# Mutating an antibody Fv against ribosomal protein L30

The target is bacterial 50S ribosomal protein L30: MAEKTIRVRQTRSAIGQTKRQKDTLRALGLGRIGNSADHRADASTLGMLRAVAHLIQIEPQGAKG

The starting Fv, numbered sequentially along each chain, is: VH: QVQLVQSGAEVKKPGASVKVSCKASGYTFTGSVMNWMRQAPGQGLEWMGWIIINSRYITYADKFQGRVTFTLDTSISTAYMELSRLRSDDTAVYYCARKDPRIEAVDYWGQGTLVTVSS VL: DVVMTQSPLSLPVTLGQPASISCRSSQSLVRGKDDNYLHWYLQKPGQSPQLLIYLASNRASGVPDRFSGSGSGTDFTLKISRVEAEDVGVYYCMQDVLAPVTFGQGTKLEIK

Predicted starting complex, target first:
Amino acid sequence: MAEKTIRVRQTRSAIGQTKRQKDTLRALGLGRIGNSADHRADASTLGMLRAVAHLIQIEPQGAKG
Amino acid sequence: QVQLVQSGAEVKKPGASVKVSCKASGYTFTGSVMNWMRQAPGQGLEWMGWIIINSRYITYADKFQGRVTFTLDTSISTAYMELSRLRSDDTAVYYCARKDPRIEAVDYWGQGTLVTVSS
Amino acid sequence: DVVMTQSPLSLPVTLGQPASISCRSSQSLVRGKDDNYLHWYLQKPGQSPQLLIYLASNRASGVPDRFSGSGSGTDFTLKISRVEAEDVGVYYCMQDVLAPVTFGQGTKLEIK
Repeated sequence: MAEKTIRVRQTRSAIGQTKRQKDTLRALGLGRIGNSADHRADASTLGMLRAVAHLIQIEPQGAKG
Repeated sequence: QVQLVQSGAEVKKPGASVKVSCKASGYTFTGSVMNWMRQAPGQGLEWMGWIIINSRYITYADKFQGRVTFTLDTSISTAYMELSRLRSDDTAVYYCARKDPRIEAVDYWGQGTLVTVSS
Repeated sequence: DVVMTQSPLSLPVTLGQPASISCRSSQSLVRGKDDNYLHWYLQKPGQSPQLLIYLASNRASGVPDRFSGSGSGTDFTLKISRVEAEDVGVYYCMQDVLAPVTFGQGTKLEIK
């Protein structure tokens, strides 16, 4: 199955979040408000996005910013 | 108190569509992920997909891709699941369930909505 | 997709005796160092599922301490130290480390 590229941006601070959630942000290439990264929307990435959904925004496909 | 209150039971004919609502209260609706599951009579649980509410980003289970649509009305903290082209094997109880970001688990389920598809 | 296999599927238990349910996954449920994204639910007759154990071993709020979870990687166990009448229902394991989210087949616990 072809996996689309998505851009993920951190919109809320990791301060006060669990170590698991901070590690998940780091695995996504994030860590500070405003950081963004492009990912293929594969099964593992989708699981990570769900885990930190409250701290991020998923932006339209293909944009680099 | 966290509550997820779903719309009432429905009886449909094959080929029709059904739209189930799930009204959330007692937590910040837009800061969470809403899952949809179903359970056919006497059977186990089946995941239909989720919506990441703040991003309106949806992942559908492959089995339902093309027949299911998740929508939101954030002004009333309500999520919707619509399933089209119903068949008899879509007879099931449909659940919404939220994920608690603190424990990183699905913890609260709606009461379920029975959808019966019969000719 | 991660296949979740429960054993046994039917579990008759004498009131007051221990019970044990196994869940095996086709892939590791670990993310990060040691976090196992395996959760256990009880669906009592006529009710919605309720969370019992999250992240393999943590009891959810209000769950009695006779329930415990253990295991890691691909092999997990739910134990009830002394079964009570209110424990009757179907137990499901569930993983949400990888999309799609998947459940075990369920284990029906009954008092014999």

All structures and effects on binding are computed predictions, not measurements.

## 1. Heavy-chain N54L/P101R

With heavy-chain N54L/P101R, predicted affinity falls sharply below that of the starting design, the first baseline. Heavy-chain N54 hydrogen-bonds to the backbone of target A53 and I56, which a leucine side chain cannot do, while heavy-chain P101 rests against target H54. The candidate has no reliable pose, and either mutation could be responsible.

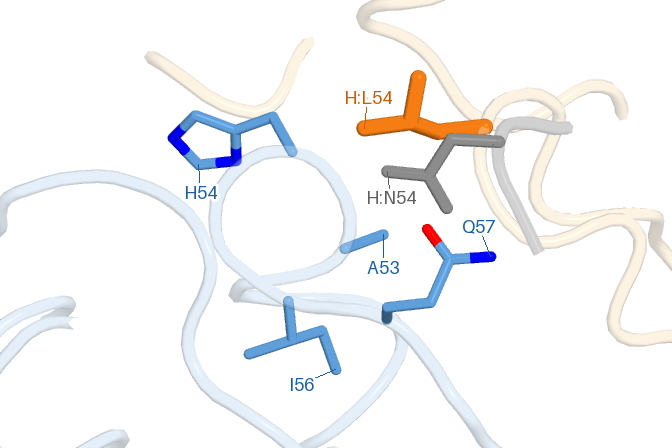
Heavy-chain N54L overlaid on the baseline pose near target A53, I56 and Q57, with the old side chain gray, the new orange and the target blue. Dashes in these pictures mark polar contacts in a single prediction; a bond that most other predictions lack is treated as absent in the text.

## 2. Heavy-chain E104Y, light-chain L98I

Pairing heavy-chain E104Y with light-chain L98I makes predicted affinity fall steeply. The glutamate forms a salt bridge with target R20 and a hydrogen bond with target T18; the leucine touches target A43 and S44. Losing the charge is a plausible cause, although the new complex is too uncertain to inspect.

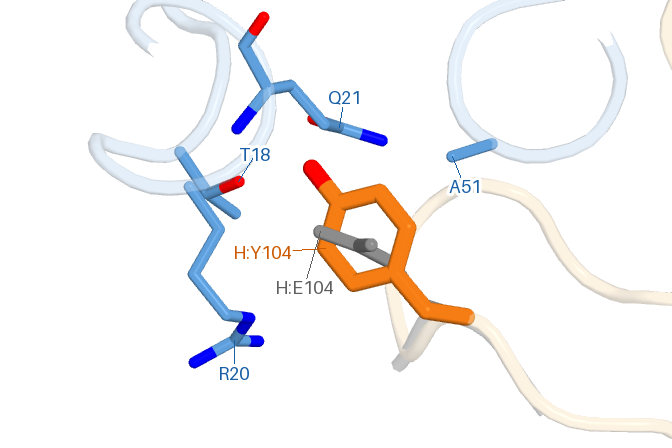
Heavy-chain E104Y overlaid on the baseline pose near target T18, R20 and Q21.

## 3. Heavy-chain I52E, light-chain V101L

This candidate carries heavy-chain I52E and light-chain V101L, and predicted affinity falls far. The isoleucine covers target L49 and A53, whereas the valine only grazes target R50. No dependable pose emerges, but burying a carboxylate against nonpolar residues is probably costly.

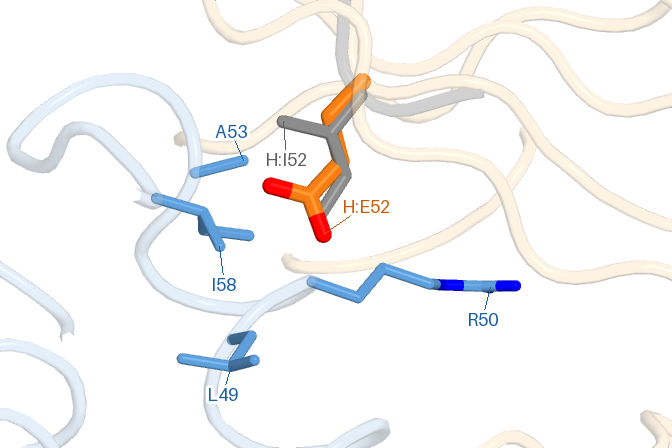
Heavy-chain I52E overlaid on the baseline pose near target L49 and A53.

## 4. Heavy-chain I52W/P101D

Heavy-chain I52W/P101D brings a large fall in predicted affinity. Tryptophan may crowd target L49 and A53, where isoleucine fits, while aspartate replaces the proline ring beside target H54. Their effects cannot be separated, and the new contacts are uncertain.

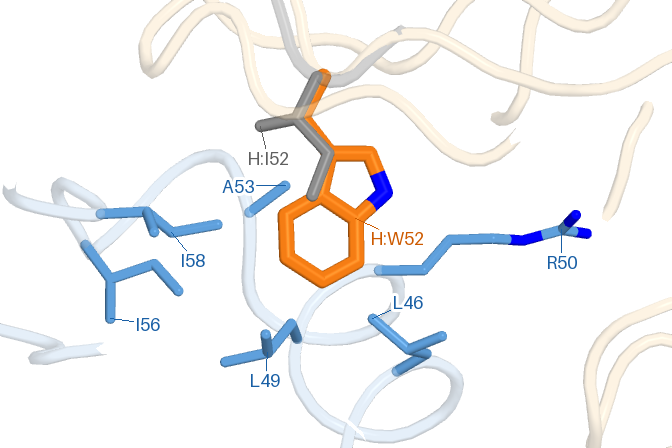
Heavy-chain I52W overlaid on the baseline pose near target L49, A53 and I58.

## 5. Heavy-chain I103V, light-chain L98F

Heavy-chain I103V with light-chain L98F leaves predicted affinity about level. Neither residue at heavy-chain 103 makes lasting contact, and phenylalanine meets target A43 and S44 just as leucine does. Both sites seem tolerant of these swaps, and the baseline stays.

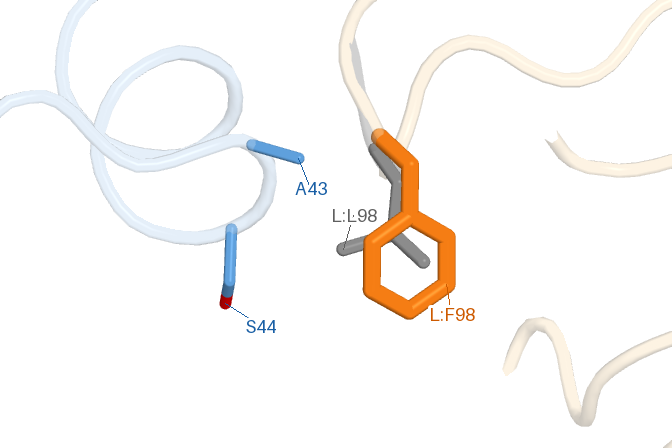
Light-chain L98F beside target A43 and S44.

## 6. Heavy-chain S55M/Y57V

Under heavy-chain S55M/Y57V, predicted affinity falls sharply. The serine hydrogen-bonds to the backbone of target I58, and the tyrosine spans target I6, L46 and I58. Methionine lacks the hydroxyl and valine the reach, which may explain why the candidate cannot be placed reliably.

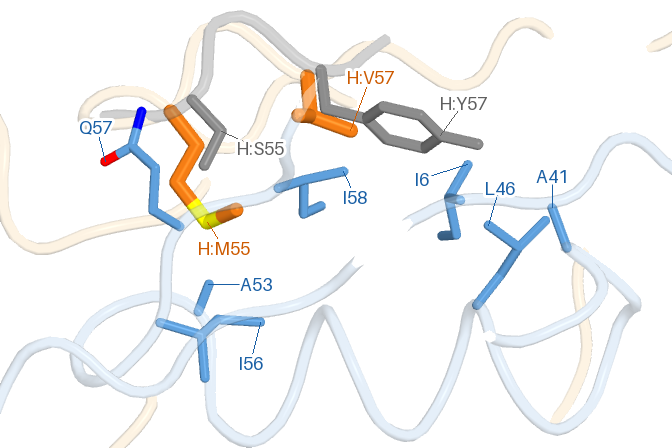
Heavy-chain S55M/Y57V overlaid on the baseline pose near target I6, L46 and I58.

## 7. Heavy-chain P101G/I103V

With heavy-chain P101G/I103V, predicted affinity rises sharply, and this candidate becomes the baseline. Glycine keeps proline's backbone hydrogen bond to target Q21 and trades packing against target H54 for a second such bond. Heavy-chain 103 still makes no lasting contact.

Removing proline frees a backbone NH and loosens CDR-H3. That may outweigh the lost contacts of heavy-chain N35 with target R50 and heavy-chain E104 with target T18 and Q21, though neither mutation is tested alone.

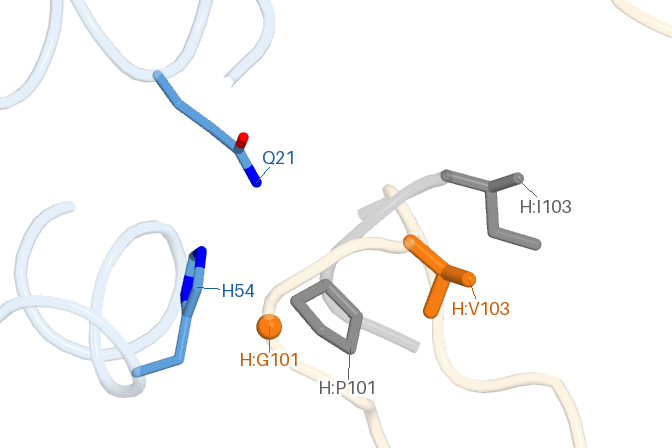
Heavy-chain P101G/I103V with target Q21 and H54.

## 8. Heavy-chain G101M, light-chain A99V

When heavy-chain G101M joins light-chain A99V, predicted affinity falls. Methionine gives up glycine's hydrogen bond to target H54 but lies against target A51, A53 and H54. Valine reproduces alanine's contacts with target A43 and L46. Elsewhere, target R50 gains hydrogen bonds but loses packing, and light-chain D35 loses a salt bridge to target R20. These mixed changes identify no single cause.

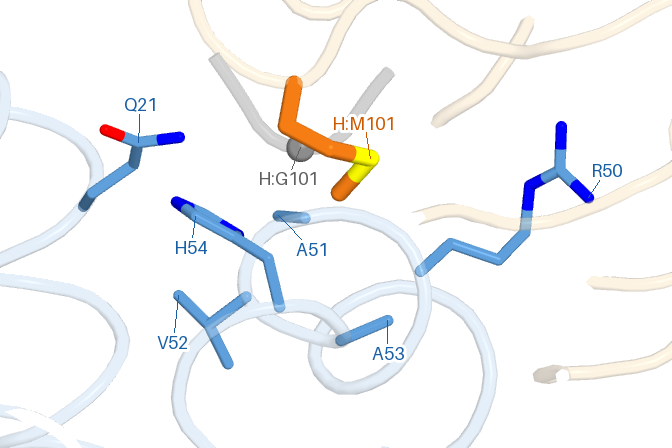
Heavy-chain G101M beside target A51, A53 and H54.

## 9. Heavy-chain K99V/G101Y

Heavy-chain K99V/G101Y produces a rise in predicted affinity, and both mutations enter the baseline. Valine retains lysine's packing against target R50, presumably without the repulsion between positive charges. Tyrosine keeps the backbone bond to target Q21, exchanges the bond to target H54 for packing against A51 and H54, and hydrogen-bonds to the backbone of target R50. Heavy-chain E104 also regains its bond to target T18. Either mutation could supply the gain.

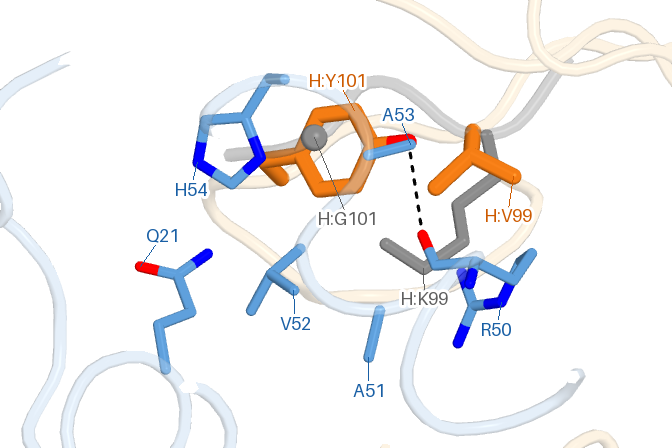
Heavy-chain K99V/G101Y with target Q21, R50, A51 and H54.

## 10. Heavy-chain Y57L, light-chain D96V

Combining heavy-chain Y57L with light-chain D96V makes predicted affinity fall steeply. One removes the aromatic ring over target I6, L46 and I58; the other removes a salt bridge to target R50. Both losses could matter, and the resulting pose is unreliable.

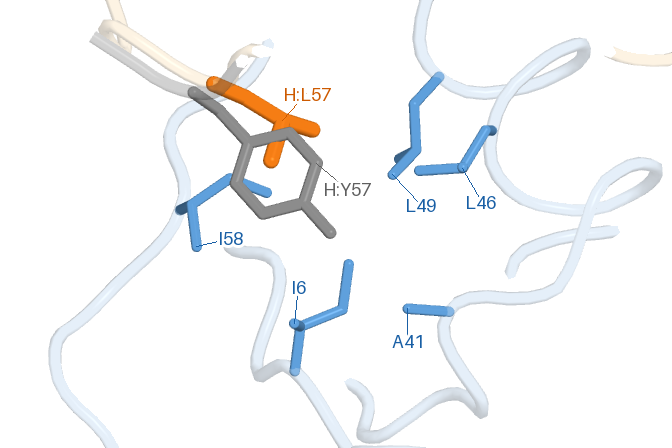
Heavy-chain Y57L near target I6, L46 and I58.

## 11. Light-chain R31Y/L55V

For light-chain R31Y/L55V, predicted affinity falls. Tyrosine preserves arginine's contact with target M48 but hydrogen-bonds to target T24 instead of the G47 backbone. The shorter valine loses leucine's contact with target R20. Light-chain Y37 now touches that arginine, but the new contacts apparently do not compensate.

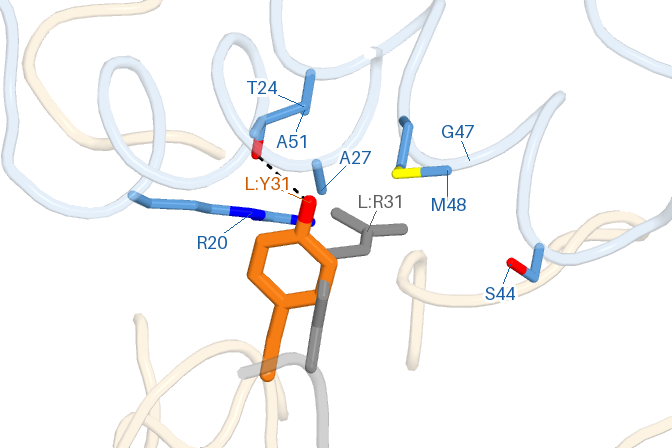
Light-chain R31Y near target T24, G47 and M48.

## 12. Heavy-chain N54T, light-chain R31S

Heavy-chain N54T and light-chain R31S together cause a large fall in predicted affinity. Both original side chains hydrogen-bond to the target backbone, asparagine at A53 and I56, arginine at G47. The polar replacements may lack the necessary reach, though no trustworthy pose confirms this.

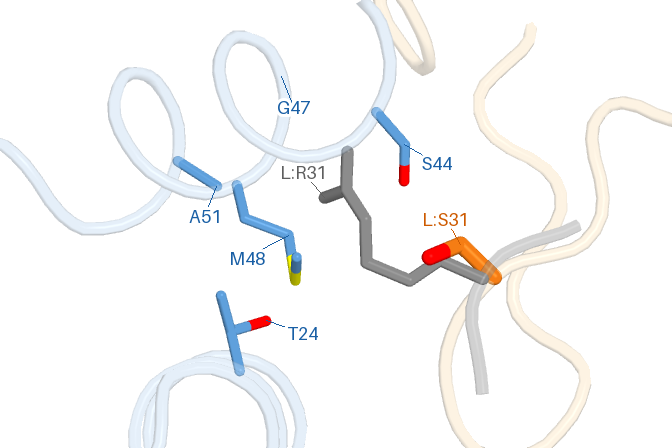
Light-chain R31S overlaid on the baseline pose near target G47 and M48.

## 13. Heavy-chain I52W/E104D

With heavy-chain I52W/E104D, predicted affinity falls far. Tryptophan covers target L49 and A53, as isoleucine does, and touches target R50 and I58. Aspartate keeps the salt bridge to target R20 and adds one to R50, but loses target T18 and Q21. Heavy-chain N54 loses its bond to the target A53 backbone, while contacts with target M1 appear. The rearrangement suggests a disturbed fit, which added contacts need not repair.

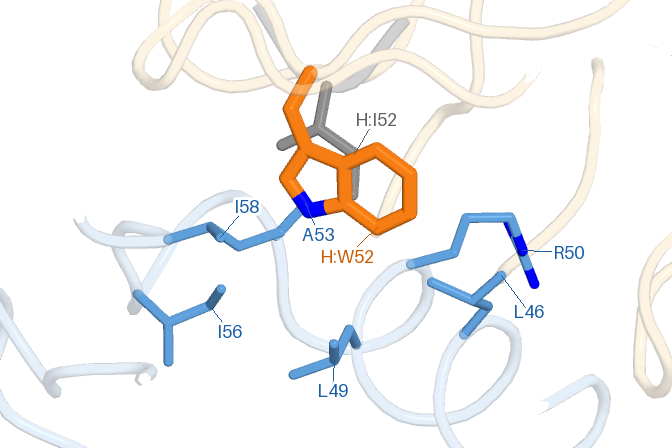
Heavy-chain I52W beside target L49, R50, A53 and I58.

## 14. Heavy-chain G31L/Y101M

Under heavy-chain G31L/Y101M, predicted affinity rises, giving a new baseline. Glycine only brushes target H54, whereas leucine reaches target R12. Methionine keeps the backbone bond to target Q21 and lies against target A53 and H54, giving up tyrosine's contacts with R50 and A51. Heavy-chain R102 gains a backbone hydrogen bond to target R20, as heavy-chain E104 loses its bond to target T18.

Broader nonpolar packing may help, but the same methionine accompanies a fall in candidate 8, so it cannot be credited alone.

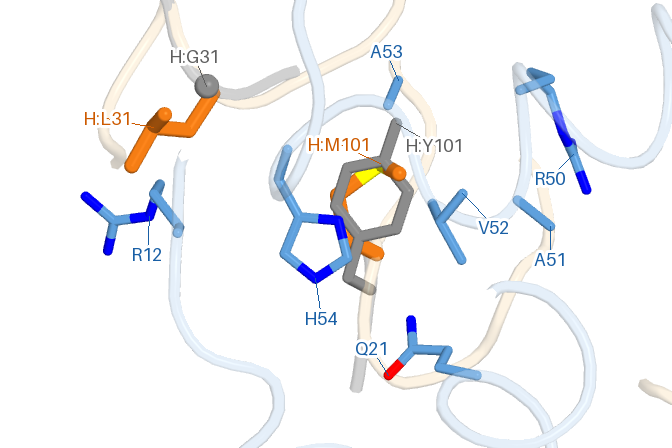
Heavy-chain G31L/Y101M with target R12, Q21, A53 and H54.

## 15. Light-chain D96Q/V97Q

Light-chain D96Q/V97Q leads to a steep fall in predicted affinity. The aspartate pairs with target R50, while the valine only skims target A43, S44 and G47. The new pose is uncertain, but as in candidate 10, losing the salt bridge is a likely contributor.

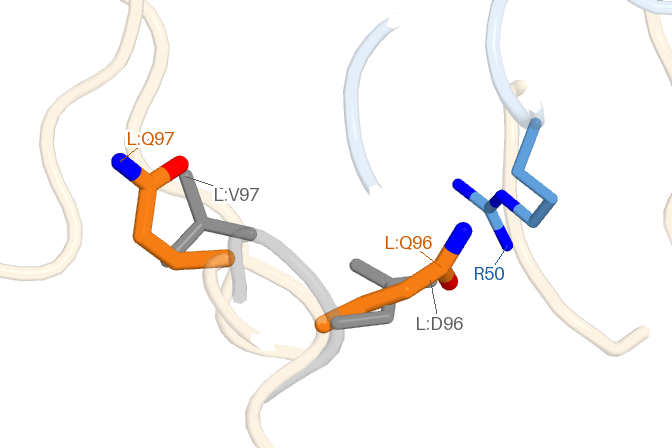
Light-chain D96Q/V97Q overlaid on the baseline pose near target R50.

## 16. Heavy-chain L31D, light-chain R31I

Given heavy-chain L31D and light-chain R31I, predicted affinity falls sharply. Aspartate might in principle pair with target R12, where leucine rests, but no reliable pose supports that. Isoleucine cannot replace arginine's hydrogen bond to the target G47 backbone, which may account for part of the loss.

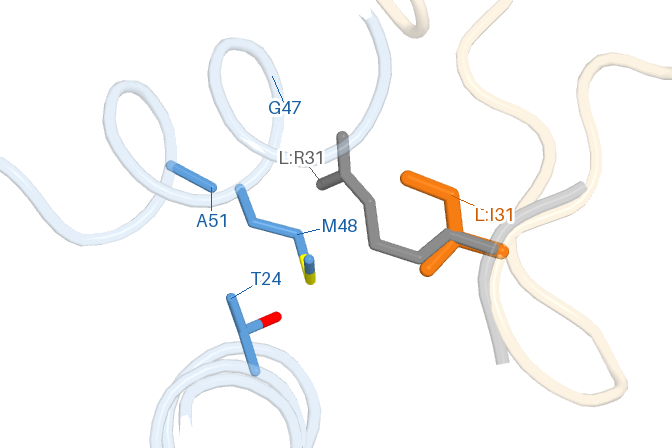
Light-chain R31I overlaid on the baseline pose near target G47 and M48.

## 17. Heavy-chain N54L, light-chain V97Q

This candidate combines heavy-chain N54L with light-chain V97Q, and predicted affinity falls far. The valine hardly meets the target, so losing asparagine's bonds to target A53 and I56 seems the likelier cause. Every candidate replacing this asparagine lacks a dependable pose, although each carries a second mutation.

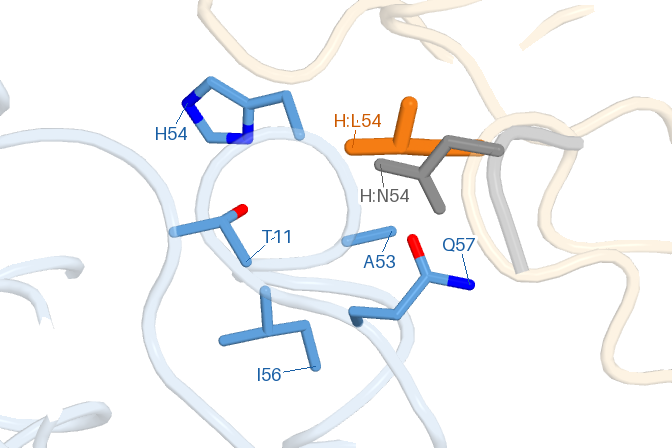
Heavy-chain N54L overlaid on the baseline pose near target A53, I56 and Q57.

## 18. Heavy-chain W50D, light-chain D35W

Heavy-chain W50D with light-chain D35W gives a large fall in predicted affinity. The first removes a broad ring from target L46 and R50; the second replaces an acid beside target R20 with neutral bulk. Either could spoil the fit, but the new contacts are unresolved.

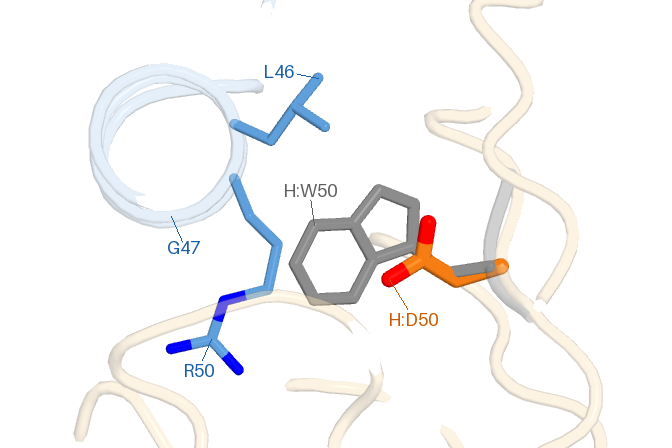
Heavy-chain W50D overlaid on the baseline pose near target L46 and R50.

## The final design and what the target wants

Candidate 14 is the best overall, with predicted affinity far above the start and a confidently modelled interface. It carries heavy-chain G31L/K99V/P101M/I103V and an unchanged light chain.

Its sequence is: VH: QVQLVQSGAEVKKPGASVKVSCKASGYTFTLSVMNWMRQAPGQGLEWMGWIIINSRYITYADKFQGRVTFTLDTSISTAYMELSRLRSDDTAVYYCARVDMRVEAVDYWGQGTLVTVSS VL: DVVMTQSPLSLPVTLGQPASISCRSSQSLVRGKDDNYLHWYLQKPGQSPQLLIYLASNRASGVPDRFSGSGSGTDFTLKISRVEAEDVGVYYCMQDVLAPVTFGQGTKLEIK

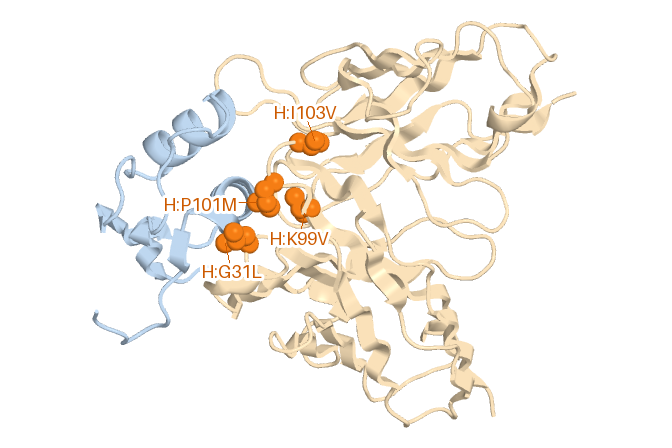
The final complex, with the target pale blue, the binder pale orange and the mutated side chains as orange spheres.

Because the mutations come in pairs, preferences at single positions are inferences. Around target R50, the predictions favor an acid at light-chain 96, an aromatic ring at heavy-chain 50 and a neutral side chain at heavy-chain 99. Around target R20, they favor keeping heavy-chain E104 and light-chain D35 and L55.

The nonpolar surface of target I6, L46, L49, A53 and I58 suits heavy-chain I52 and Y57. Exposed target backbone suits hydrogen-bonding side chains of matching reach: heavy-chain N54 and S55, and light-chain R31.

Predicted gains accompany leucine at heavy-chain 31 and glycine, tyrosine or methionine at heavy-chain 101, each of the three preserving the backbone bond to target Q21. The predictions disfavor charge or extra bulk at heavy-chain 52, smaller replacements for the CDR-H2 aromatics, and removal of the salt bridges or the hydrogen bonds from heavy-chain N54 and light-chain R31.